# Rap1a immunity protein domain from Variovorax: computed effects of nanobody interface substitutions

## Target, site and starting binder

The target was a Rap1a immunity protein domain-containing protein from Variovorax. Immunity proteins of this type protect bacteria from a toxin.

Target sequence: MKTIFLVAALFSSTAFATKPVISVYEGLPCRTVLEHRRDGSVRAQLHQYARGYISAYNTYNAQRIYPDLSEKMVVDYVVKHCRKNPGYGTLNAIRSMAIELGAADLPRTKEP

The site studied combined helical residues (M73, Y77, K80, K84, M97, I99, E100 and L101) with loop residues (Q63 to L69, G102, A103 and D105). It therefore offered nonpolar surface, positive charge at K80 and K84, and negative charge at D68, E100 and D105.

The binder was a nanobody (VHH), numbered sequentially along the chain shown.

Starting binder sequence: EVQLVESGGGLVQAGGSLRLSCVASGIIIGNHNMAWYRQPPGNERDWVATIGKDLIVYADSVKGRFTVSRDNAKNTLYLQMNSLEPEDTATYYCWDITNRIWGQGTLVTVSS

Backbone model:
Amino acid sequence: MKTIFLVAALFSSTAFATKPVISVYEGLPCRTVLEHRRDGSVRAQLHQYARGYISAYNTYNAQRIYPDLSEKMVVDYVVKHCRKNPGYGTLNAIRSMAIELGAADLPRTKEP
Amino acid sequence: EVQLVESGGGLVQAGGSLRLSCVASGIIIGNHNMAWYRQPPGNERDWVATIGKDLIVYADSVKGRFTVSRDNAKNTLYLQMNSLEPEDTATYYCWDITNRIWGQGTLVTVSS
Repeated sequence: MKTIFLVAALFSSTAFATKPVISVYEGLPCRTVLEHRRDGSVRAQLHQYARGYISAYNTYNAQRIYPDLSEKMVVDYVVKHCRKNPGYGTLNAIRSMAIELGAADLPRTKEP
Repeated sequence: EVQLVESGGGLVQAGGSLRLSCVASGIIIGNHNMAWYRQPPGNERDWVATIGKDLIVYADSVKGRFTVSRDNAKNTLYLQMNSLEPEDTATYYCWDITNRIWGQGTLVTVSS
């Protein structure tokens, strides 16, 4: 009874290695932001993260978001969000901010 | 059935003030992300201000002069416009970001 199936079982362990790796940058931890909200480096990182997120959205979407993304606006929003959700990364805050600015998808994804 | 109706537009001299209203019917907008846009004569619609759950943002050209607010009891979005300039002349539209519904528009004319 068949040593050949042992080779097949070893071959199936390589199927795990072919699964796509999905990597999402979650941003600074909310705890870091809450502790260091006055630090210029932390503020600049949040600001550039928000700008990058909105830029990527605008690149791929028909409806674009053109608000003033000042450093102060971004930091104030993220701090407020982080106080409610201190265990999360700031990606959740930036996504929520983008939705409020108009990043909700248009209902066109239902194609027959 | 679902409508957003703007009012409060008119002719005003530079330096004057107006308050625009956007009354919703057929939907409740109290927890919606809402915006004001304007379309100057012969131009595309420009973003003016956004009000969401946790943010209020303004275009640079109106900061310090315009204030967006809402009254949930009246199902109404407001735009208080102070220190009006001729460049503010446009048809003003409210936009329900959440539902993707435009209002009908109200004309504001600012004379020199």

All structures and binding effects described here were computed from models, not measured.

In the starting model, binder L55 lay against target Y77, E100 and L101, and binder V57 against M73. Binder D54 paired with K80 and K84, and binder K63 with D68. The backbones of K53 and D54 hydrogen-bonded to E100. Binder W47 covered Y66 and P67, N33 met E100, I97 met G102, and R100 met A104. Each mutant below was compared with the reference, meaning the best design at that point.

## L55G, I97F and R100V

This mutant combined one CDR2 substitution, L55→G, with two in CDR3, I97→F and R100→V. In the reference, L55 packed against target Y77, E100 and L101, I97 against G102, and R100 against A104. The combination was strongly disfavored by the calculation, and the reference was kept. The model gave no reliable placement of the mutant, so its contacts could not be read. Loss of the nonpolar L55 side chain may have contributed, but the three effects could not be separated.

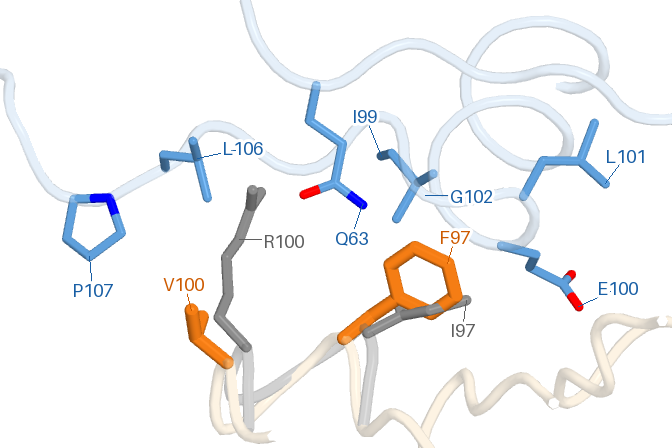
Close-up of I97F and R100V laid onto the earlier design's pose, with the old side chains gray, the new ones orange and target residues, including E100, L101 and G102, blue. The close-ups each come from a single predicted structure, whose polar contacts are dashed; some don't hold up in repeat predictions, and the text doesn't count them.

## D54L

In CDR2, D54→L replaced an acidic residue that formed salt bridges with target K80 and K84 and packed on Y77 and K80. Its backbone also hydrogen-bonded to E100, although its charge lay close to that like-charged residue. The mutant was a poorer predicted binder, and the reference stayed in place. No dependable arrangement emerged for L54. A likely reason is that leucine cannot pair with the two lysines, a loss that outweighed any relief from the nearby E100.

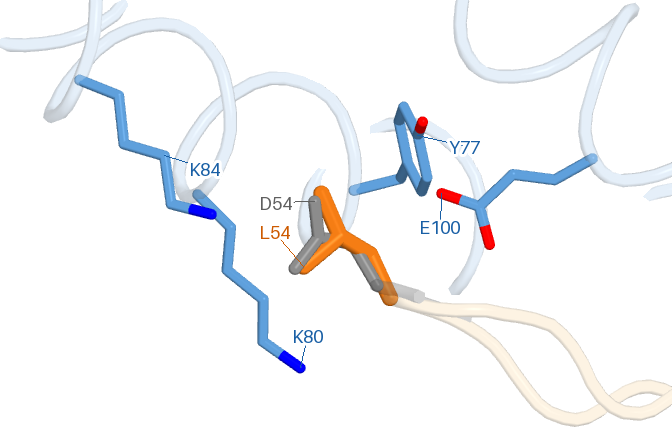
Close-up of D54L with target residues Y77, K80, K84 and E100.

## I51A, V57A and I97A

Three nonpolar residues were shortened together: I51→A and V57→A in CDR2, and I97→A in CDR3. I51 had no steady target contact, V57 packed on target M73, and I97 packed on G102. The combination was computed to be favorable, by a plain margin, and became the new reference.

The binder shifted on the target. A57 still met M73, while A97 only lightly touched E100, L101 and G102. Elsewhere, the Y37 side chain gained a hydrogen bond to the backbone of I65, and W47 exchanged its contact with Y66 for one with L69. D54 no longer packed on Y77, and D60 moved away from the like-charged D68. The smaller side chains may have allowed this resettling, but no single substitution could be credited.

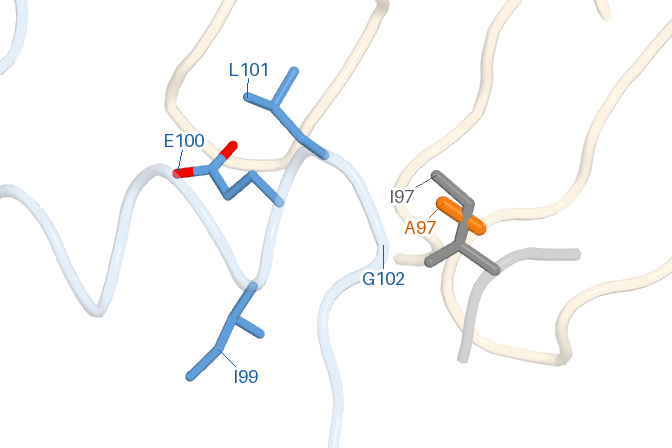
Close-up of I97A with target residues I99, E100, L101 and G102.

## T50G

T50→G removed a CDR2 side chain that made only light contact with target E100 and L101. Predicted affinity rose sharply, and this mutant became the reference, carrying G50 together with the three alanines.

The binder shifted again. G50 kept a slight contact with L101, while N33 gained packing on I99 and W47 gained packing on I65 but lost L69. The Y37 side chain now hydrogen-bonded to the backbone of R64 instead of I65, and L55 no longer packed on E100. The likely reason is that glycine's small size let the binder settle differently, with the gain arising around position 50 more than at it.

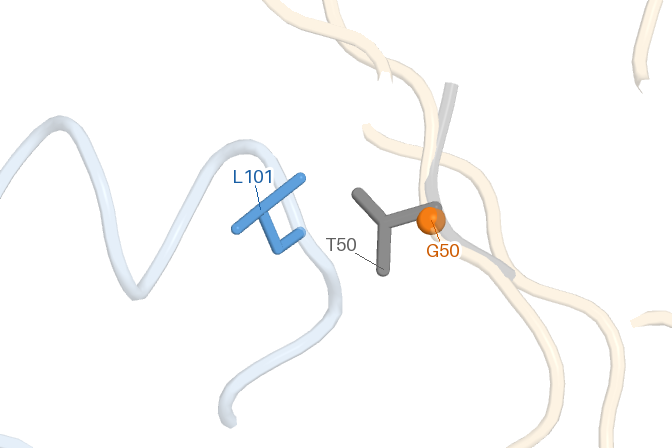
Close-up of T50G, with the old binder laid onto the new pose, beside target residue L101.

## G50V, A51N and G52K

This mutant changed three neighboring CDR2 residues: G50→V, A51→N and G52→K. G50 brushed target L101, A51 brushed E100 and L101, and the backbone of G52 hydrogen-bonded with the backbone of E100. Predicted affinity fell steeply, leaving the reference unchanged. The modelled complex was too uncertain to show new contacts. Adding bulk at three closely packed positions may have disturbed the fit, though the separate contributions remained unknown.

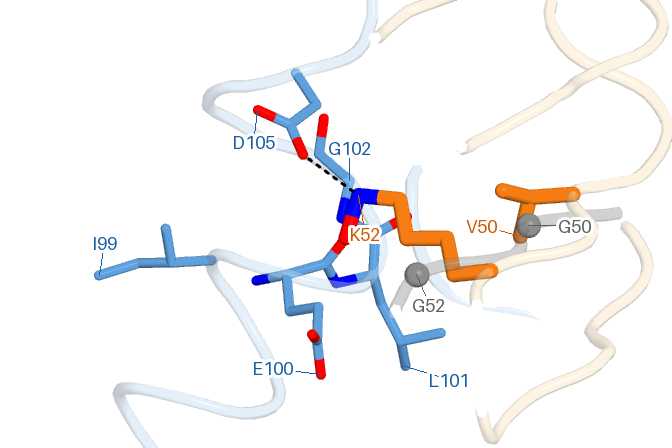
Close-up of G52K and G50V with target residues I99, E100, L101, G102 and D105.

## G52H, L55P and A57S

Another CDR2 combination joined G52→H, L55→P and A57→S. The G52 backbone paired with that of target E100. L55 packed on Y77, M97 and L101, with its backbone hydrogen-bonded to E100, and A57 packed on L101. The calculation put this mutant far below the reference, which was retained. No trustworthy pose was obtained. Proline lacks the backbone N–H group of other residues and is rigid, so L55→P could have upset this segment, but the other two substitutions could not be excluded as causes.

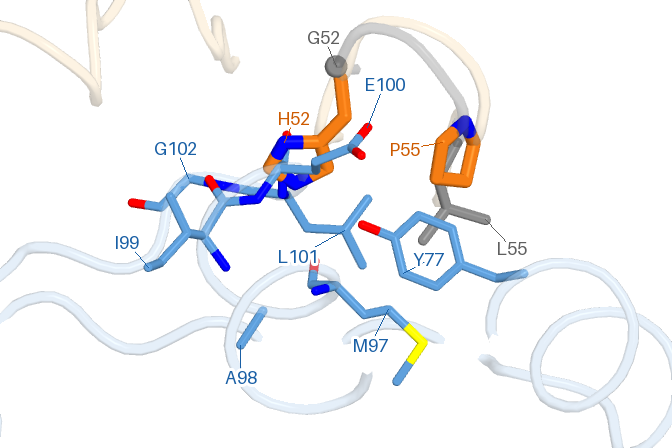
Close-up of L55P and G52H laid onto the earlier design's pose, with target residues including Y77, M97, E100 and L101.

## G52E

G52→E tested this glycine alone, placing an acidic side chain where the reference had only a backbone-to-backbone hydrogen bond with target E100. The substitution was computed to be highly unfavorable, and the reference stood. The model did not commit to a position for E52. Both the added size and a negative charge near E100 are plausible reasons.

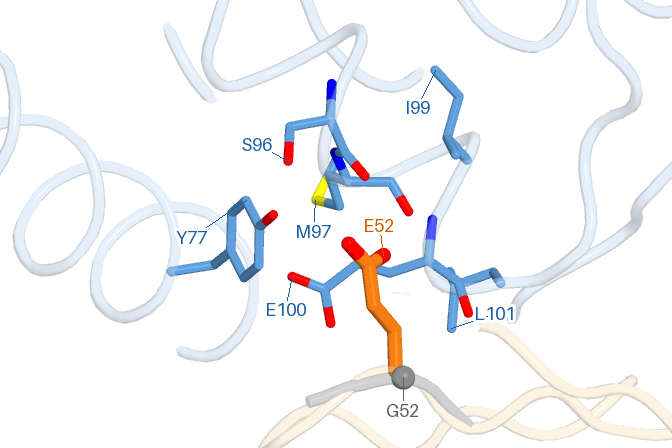
Close-up of G52E laid onto the earlier design's pose, with target residues including Y77, M97, E100 and L101.

## N33L, G50D and G52N

One CDR1 substitution, N33→L, was joined to two in CDR2, G50→D and G52→N. N33 packed on target I99 and E100, G50 lightly touched L101, and G52 paired through its backbone with E100. This was a much poorer predicted binder than the reference, which was kept. Its contacts could not be assigned with confidence. The new acidic residue near E100 may have been unwelcome, but the combination did not isolate that effect.

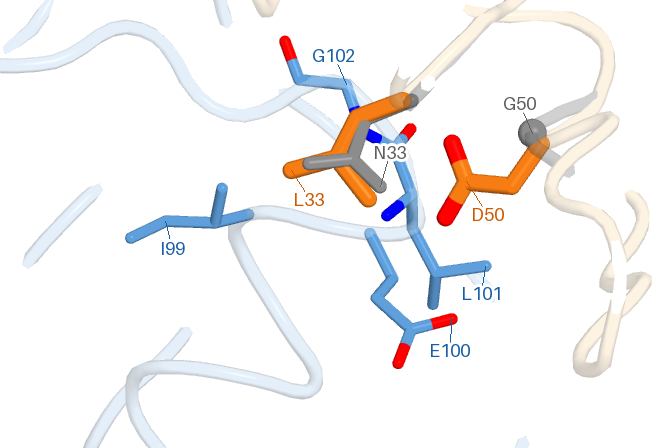
Close-up of N33L and G50D laid onto the earlier design's pose, with target residues I99, E100, L101 and G102.

## G50R

G50→R put a long, positively charged side chain at a CDR2 position that had only brushed target L101. Despite its new contacts, the mutant was strongly disfavored, and the reference was not replaced.

Here the changes could be seen. The R50 side chain hydrogen-bonded to the backbone of E100 and L101, packed on both residues and formed a salt bridge with D105. N33, Y37 and R45 also gained hydrogen bonds, to the backbone of E100, to D105 and to Q63 respectively. In exchange, the shifted binder lost N33 packing on I99, the Y37 bond to the R64 backbone and the G52 backbone pairing with E100. The contacts alone did not explain the result; the cost of fitting a large side chain here is one possibility.

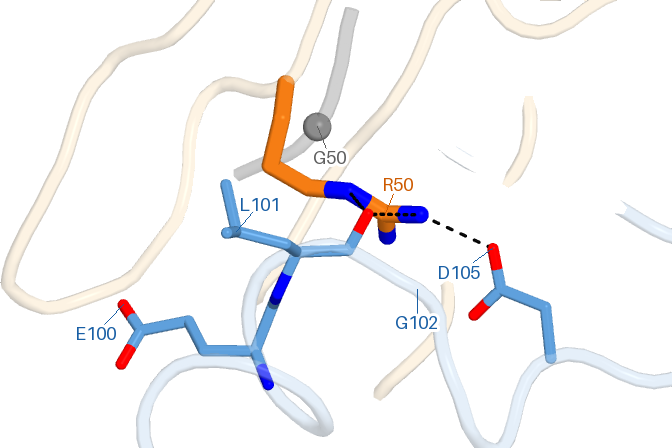
Close-up of G50R with target residues E100, L101, G102 and D105.

## I56T

I56→T exchanged a nonpolar CDR2 side chain for a smaller, more polar one. I56 made only light contact with target M73 and L101. Predicted affinity was essentially unchanged, so the reference was retained. T56 kept the same light contacts, which suggests that this position contributed little through its side chain.

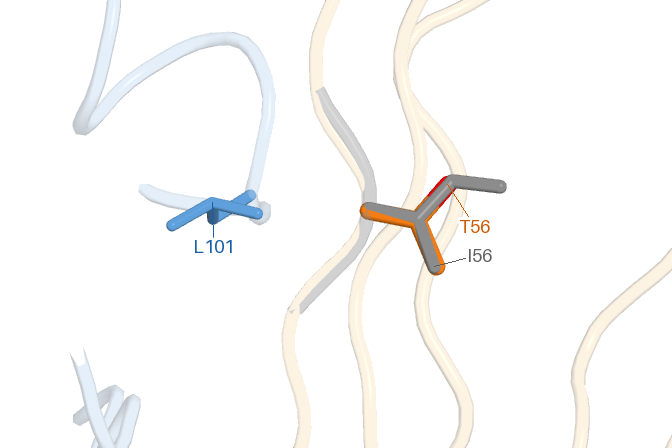
Close-up of I56T with target residue L101.

## L55T

L55→T shortened the CDR2 side chain that packed on target Y77, M97 and L101 and made it more polar. The backbone of L55 also hydrogen-bonded to E100. Predicted affinity decreased greatly, and the reference remained. The computed complex lost its well-defined arrangement. Threonine offers less nonpolar surface to this largely nonpolar patch, which may account for the drop.

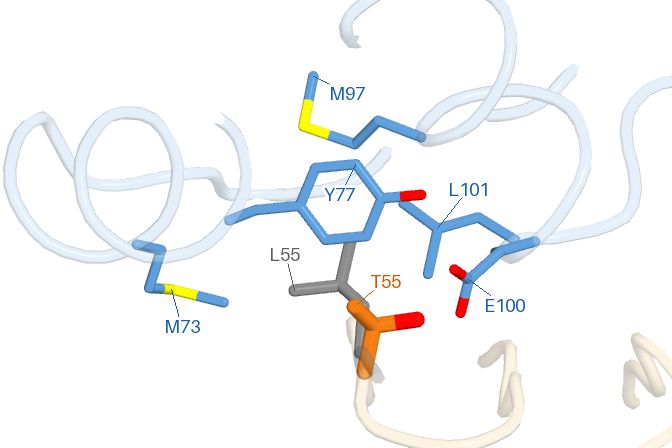
Close-up of L55T laid onto the earlier design's pose, with target residues M73, Y77, M97, E100 and L101.

## L55Q

L55→Q placed a polar side chain, longer than threonine's, against the same target residues, Y77, M97 and L101. This substitution too was heavily disfavored by the calculation, so L55 was kept. Q55 could not be placed reliably. Its length should have allowed it to reach the patch, so its polarity is the likelier problem.

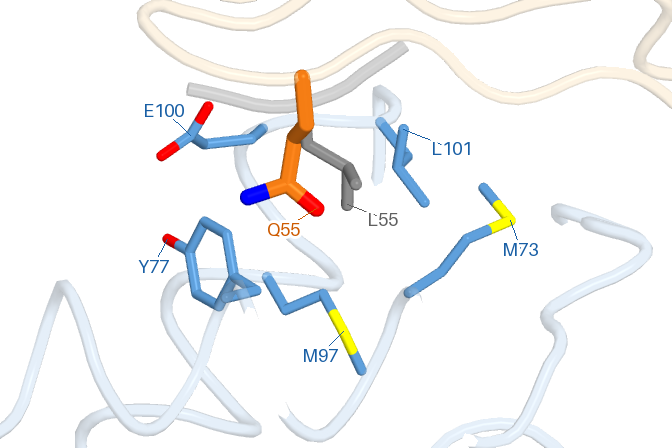
Close-up of L55Q laid onto the earlier design's pose, with target residues M73, Y77, M97, E100 and L101.

## N33R, M34R and A57F

Two arginines entered CDR1, N33→R and M34→R, along with a bulky aromatic residue in CDR2, A57→F. N33 packed on target I99 and E100, M34 brushed E100, and A57 packed on L101. The mutant was a far poorer predicted binder, and the reference was unaffected. No firm contacts could be read from its model. Arginine's charge might have suited E100, but three much larger side chains probably crowded the interface; which mattered most was not resolved.

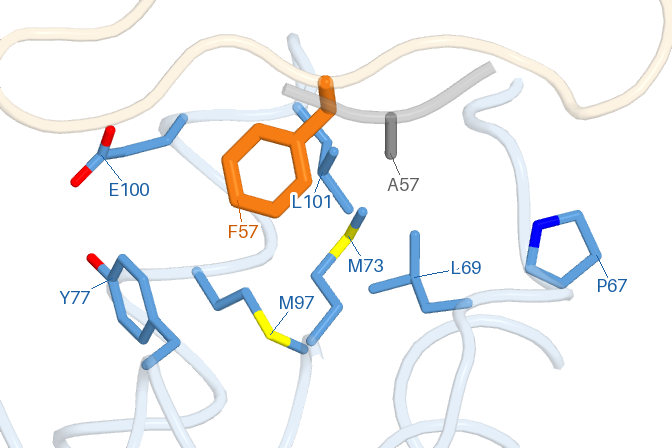
Close-up of A57F with target residues including M73, Y77, M97 and L101.

## N33F

N33→F replaced the CDR1 asparagine, which packed on target I99 and E100, with a larger aromatic residue. It was computed to be very unfavorable, and N33 was retained. The model left the position of F33 unsettled. Phenylalanine could in principle suit I99, so its size and its loss of asparagine's polar group next to E100 are the more likely difficulties.

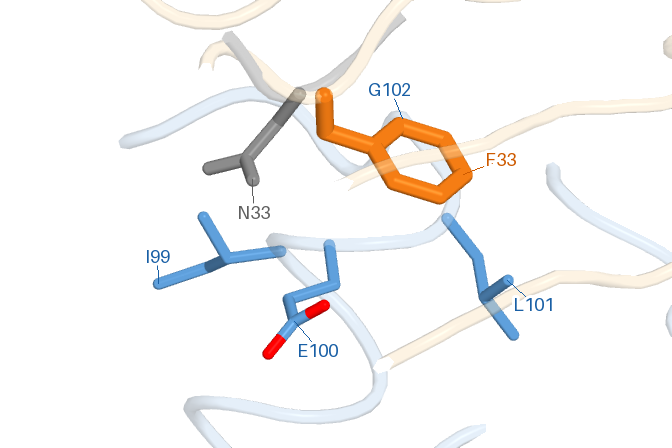
Close-up of N33F laid onto the earlier design's pose, with target residues I99, E100, L101 and G102.

## A35S

A35→S added a hydroxyl group to a small CDR1 residue that lightly touched target L101 and G102. Predicted affinity fell plainly, though not drastically, and the reference was kept. S35 made the same light contacts, so these did not explain the loss. The cost of placing a polar group in a tight, mostly nonpolar setting is a tentative reason.

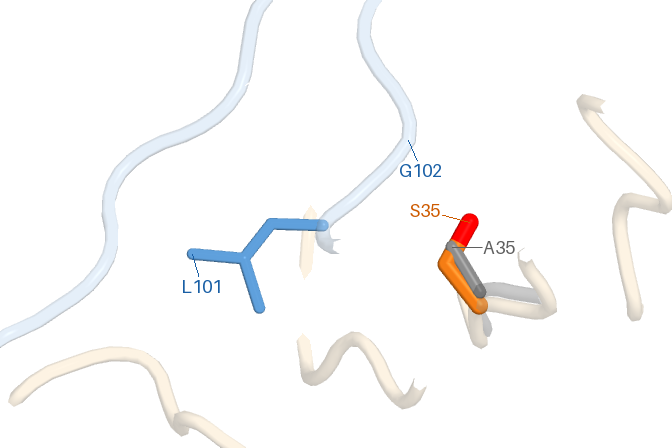
Close-up of A35S with target residues L101 and G102.

## K53G, L55M and R100Y

This mutant combined K53→G and L55→M in CDR2 with R100→Y in CDR3. K53 hydrogen-bonded to target E100 through its backbone, although its charge lay near the like-charged K84. L55 packed on Y77, M97 and L101, and R100 formed a salt bridge with D105. The calculation strongly disfavored the combination, and the reference held. No clear binding arrangement was recovered. Tyrosine cannot replace arginine's positive charge opposite D105, which may have contributed, but the effect of each substitution stayed unresolved.

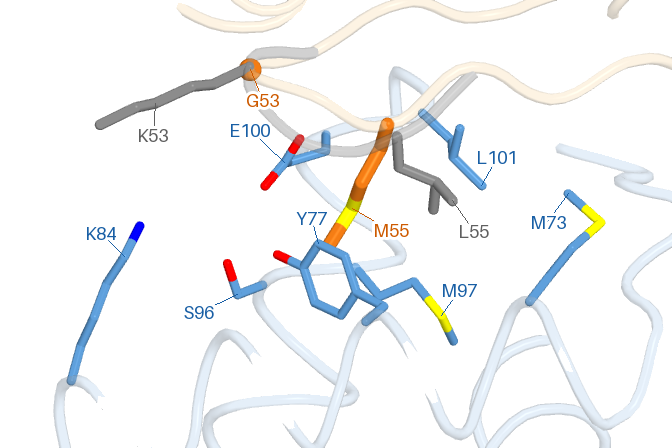
Close-up of L55M and K53G laid onto the earlier design's pose, with target residues including Y77, K84, M97, E100 and L101.

## G52L

G52→L placed an uncharged, nonpolar side chain at the glycine whose backbone paired with that of target E100. Predicted affinity dropped sharply, and G52 was kept. The modelled pose was again indefinite. Because leucine carries no charge, repulsion from E100 could not be the cause here; the bulk of a side chain beside the backbone pairing is the simpler inference.

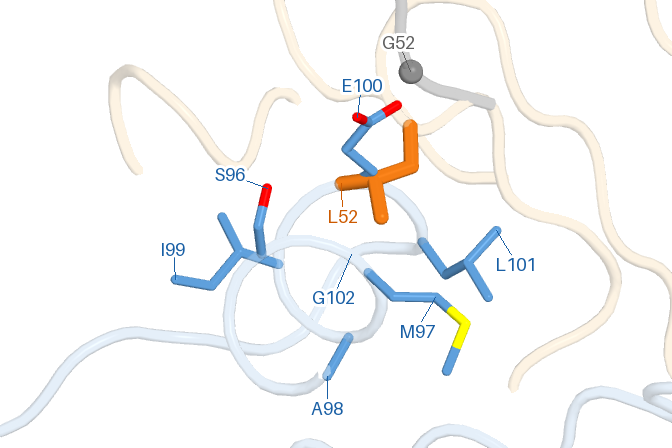
Close-up of G52L laid onto the earlier design's pose, with target residues including M97, I99, E100 and L101.

## Overall best design

The best design carried T50→G, I51→A, V57→A and I97→A, and was a far better predicted binder than the starting nanobody.

Final binder sequence: EVQLVESGGGLVQAGGSLRLSCVASGIIIGNHNMAWYRQPPGNERDWVAGAGKDLIAYADSVKGRFTVSRDNAKNTLYLQMNSLEPEDTATYYCWDATNRIWGQGTLVTVSS

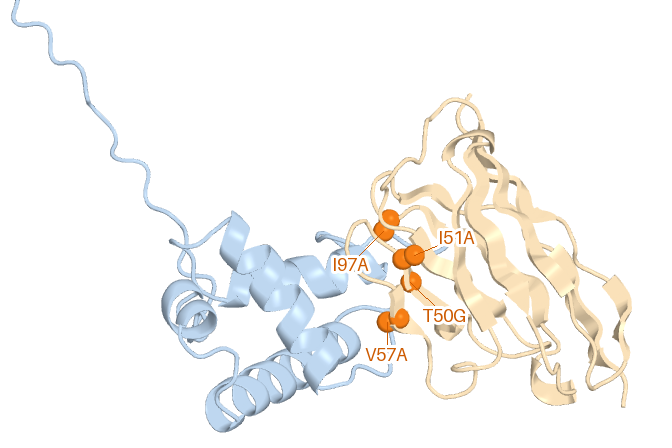
The whole final complex, with the target pale blue, the binder pale orange and the side chains that differ from the start shown as orange spheres.

## What this target wants from a binder

The predictions favored a compact CDR2 that lay close to target E100 and L101. Position 52 was best left as glycine: glutamate and leucine each failed alone, and the combinations containing lysine, histidine or asparagine there also fared badly. Position 50 favored glycine over threonine, and arginine was strongly disfavored even though it gained contacts. Contact number was therefore a poor guide by itself.

Position 55 called for a nonpolar side chain against Y77, M97 and L101. Leucine was the best residue tried, and the polar threonine and glutamine were each strongly disfavored. Methionine was tested only alongside other changes, so its own effect remained open. Position 54 favored an acidic residue facing K80 and K84.

In CDR1, the calculations favored asparagine at position 33 over phenylalanine, and alanine at position 35 over serine. Position 56 tolerated either isoleucine or threonine. Small residues at 51, 57 and 97 were favored as a group, without showing which mattered.

Other contacts in the best model were plausible anchors but were not tested individually. R100 paired with D105, K63 with D68, and E44 with R64, while W47 covered I65, Y66 and P67. On present predictions, a binder for this site should keep those contacts, match charge with opposite charge, and avoid bulk at positions 50 and 52 and polar side chains at position 55.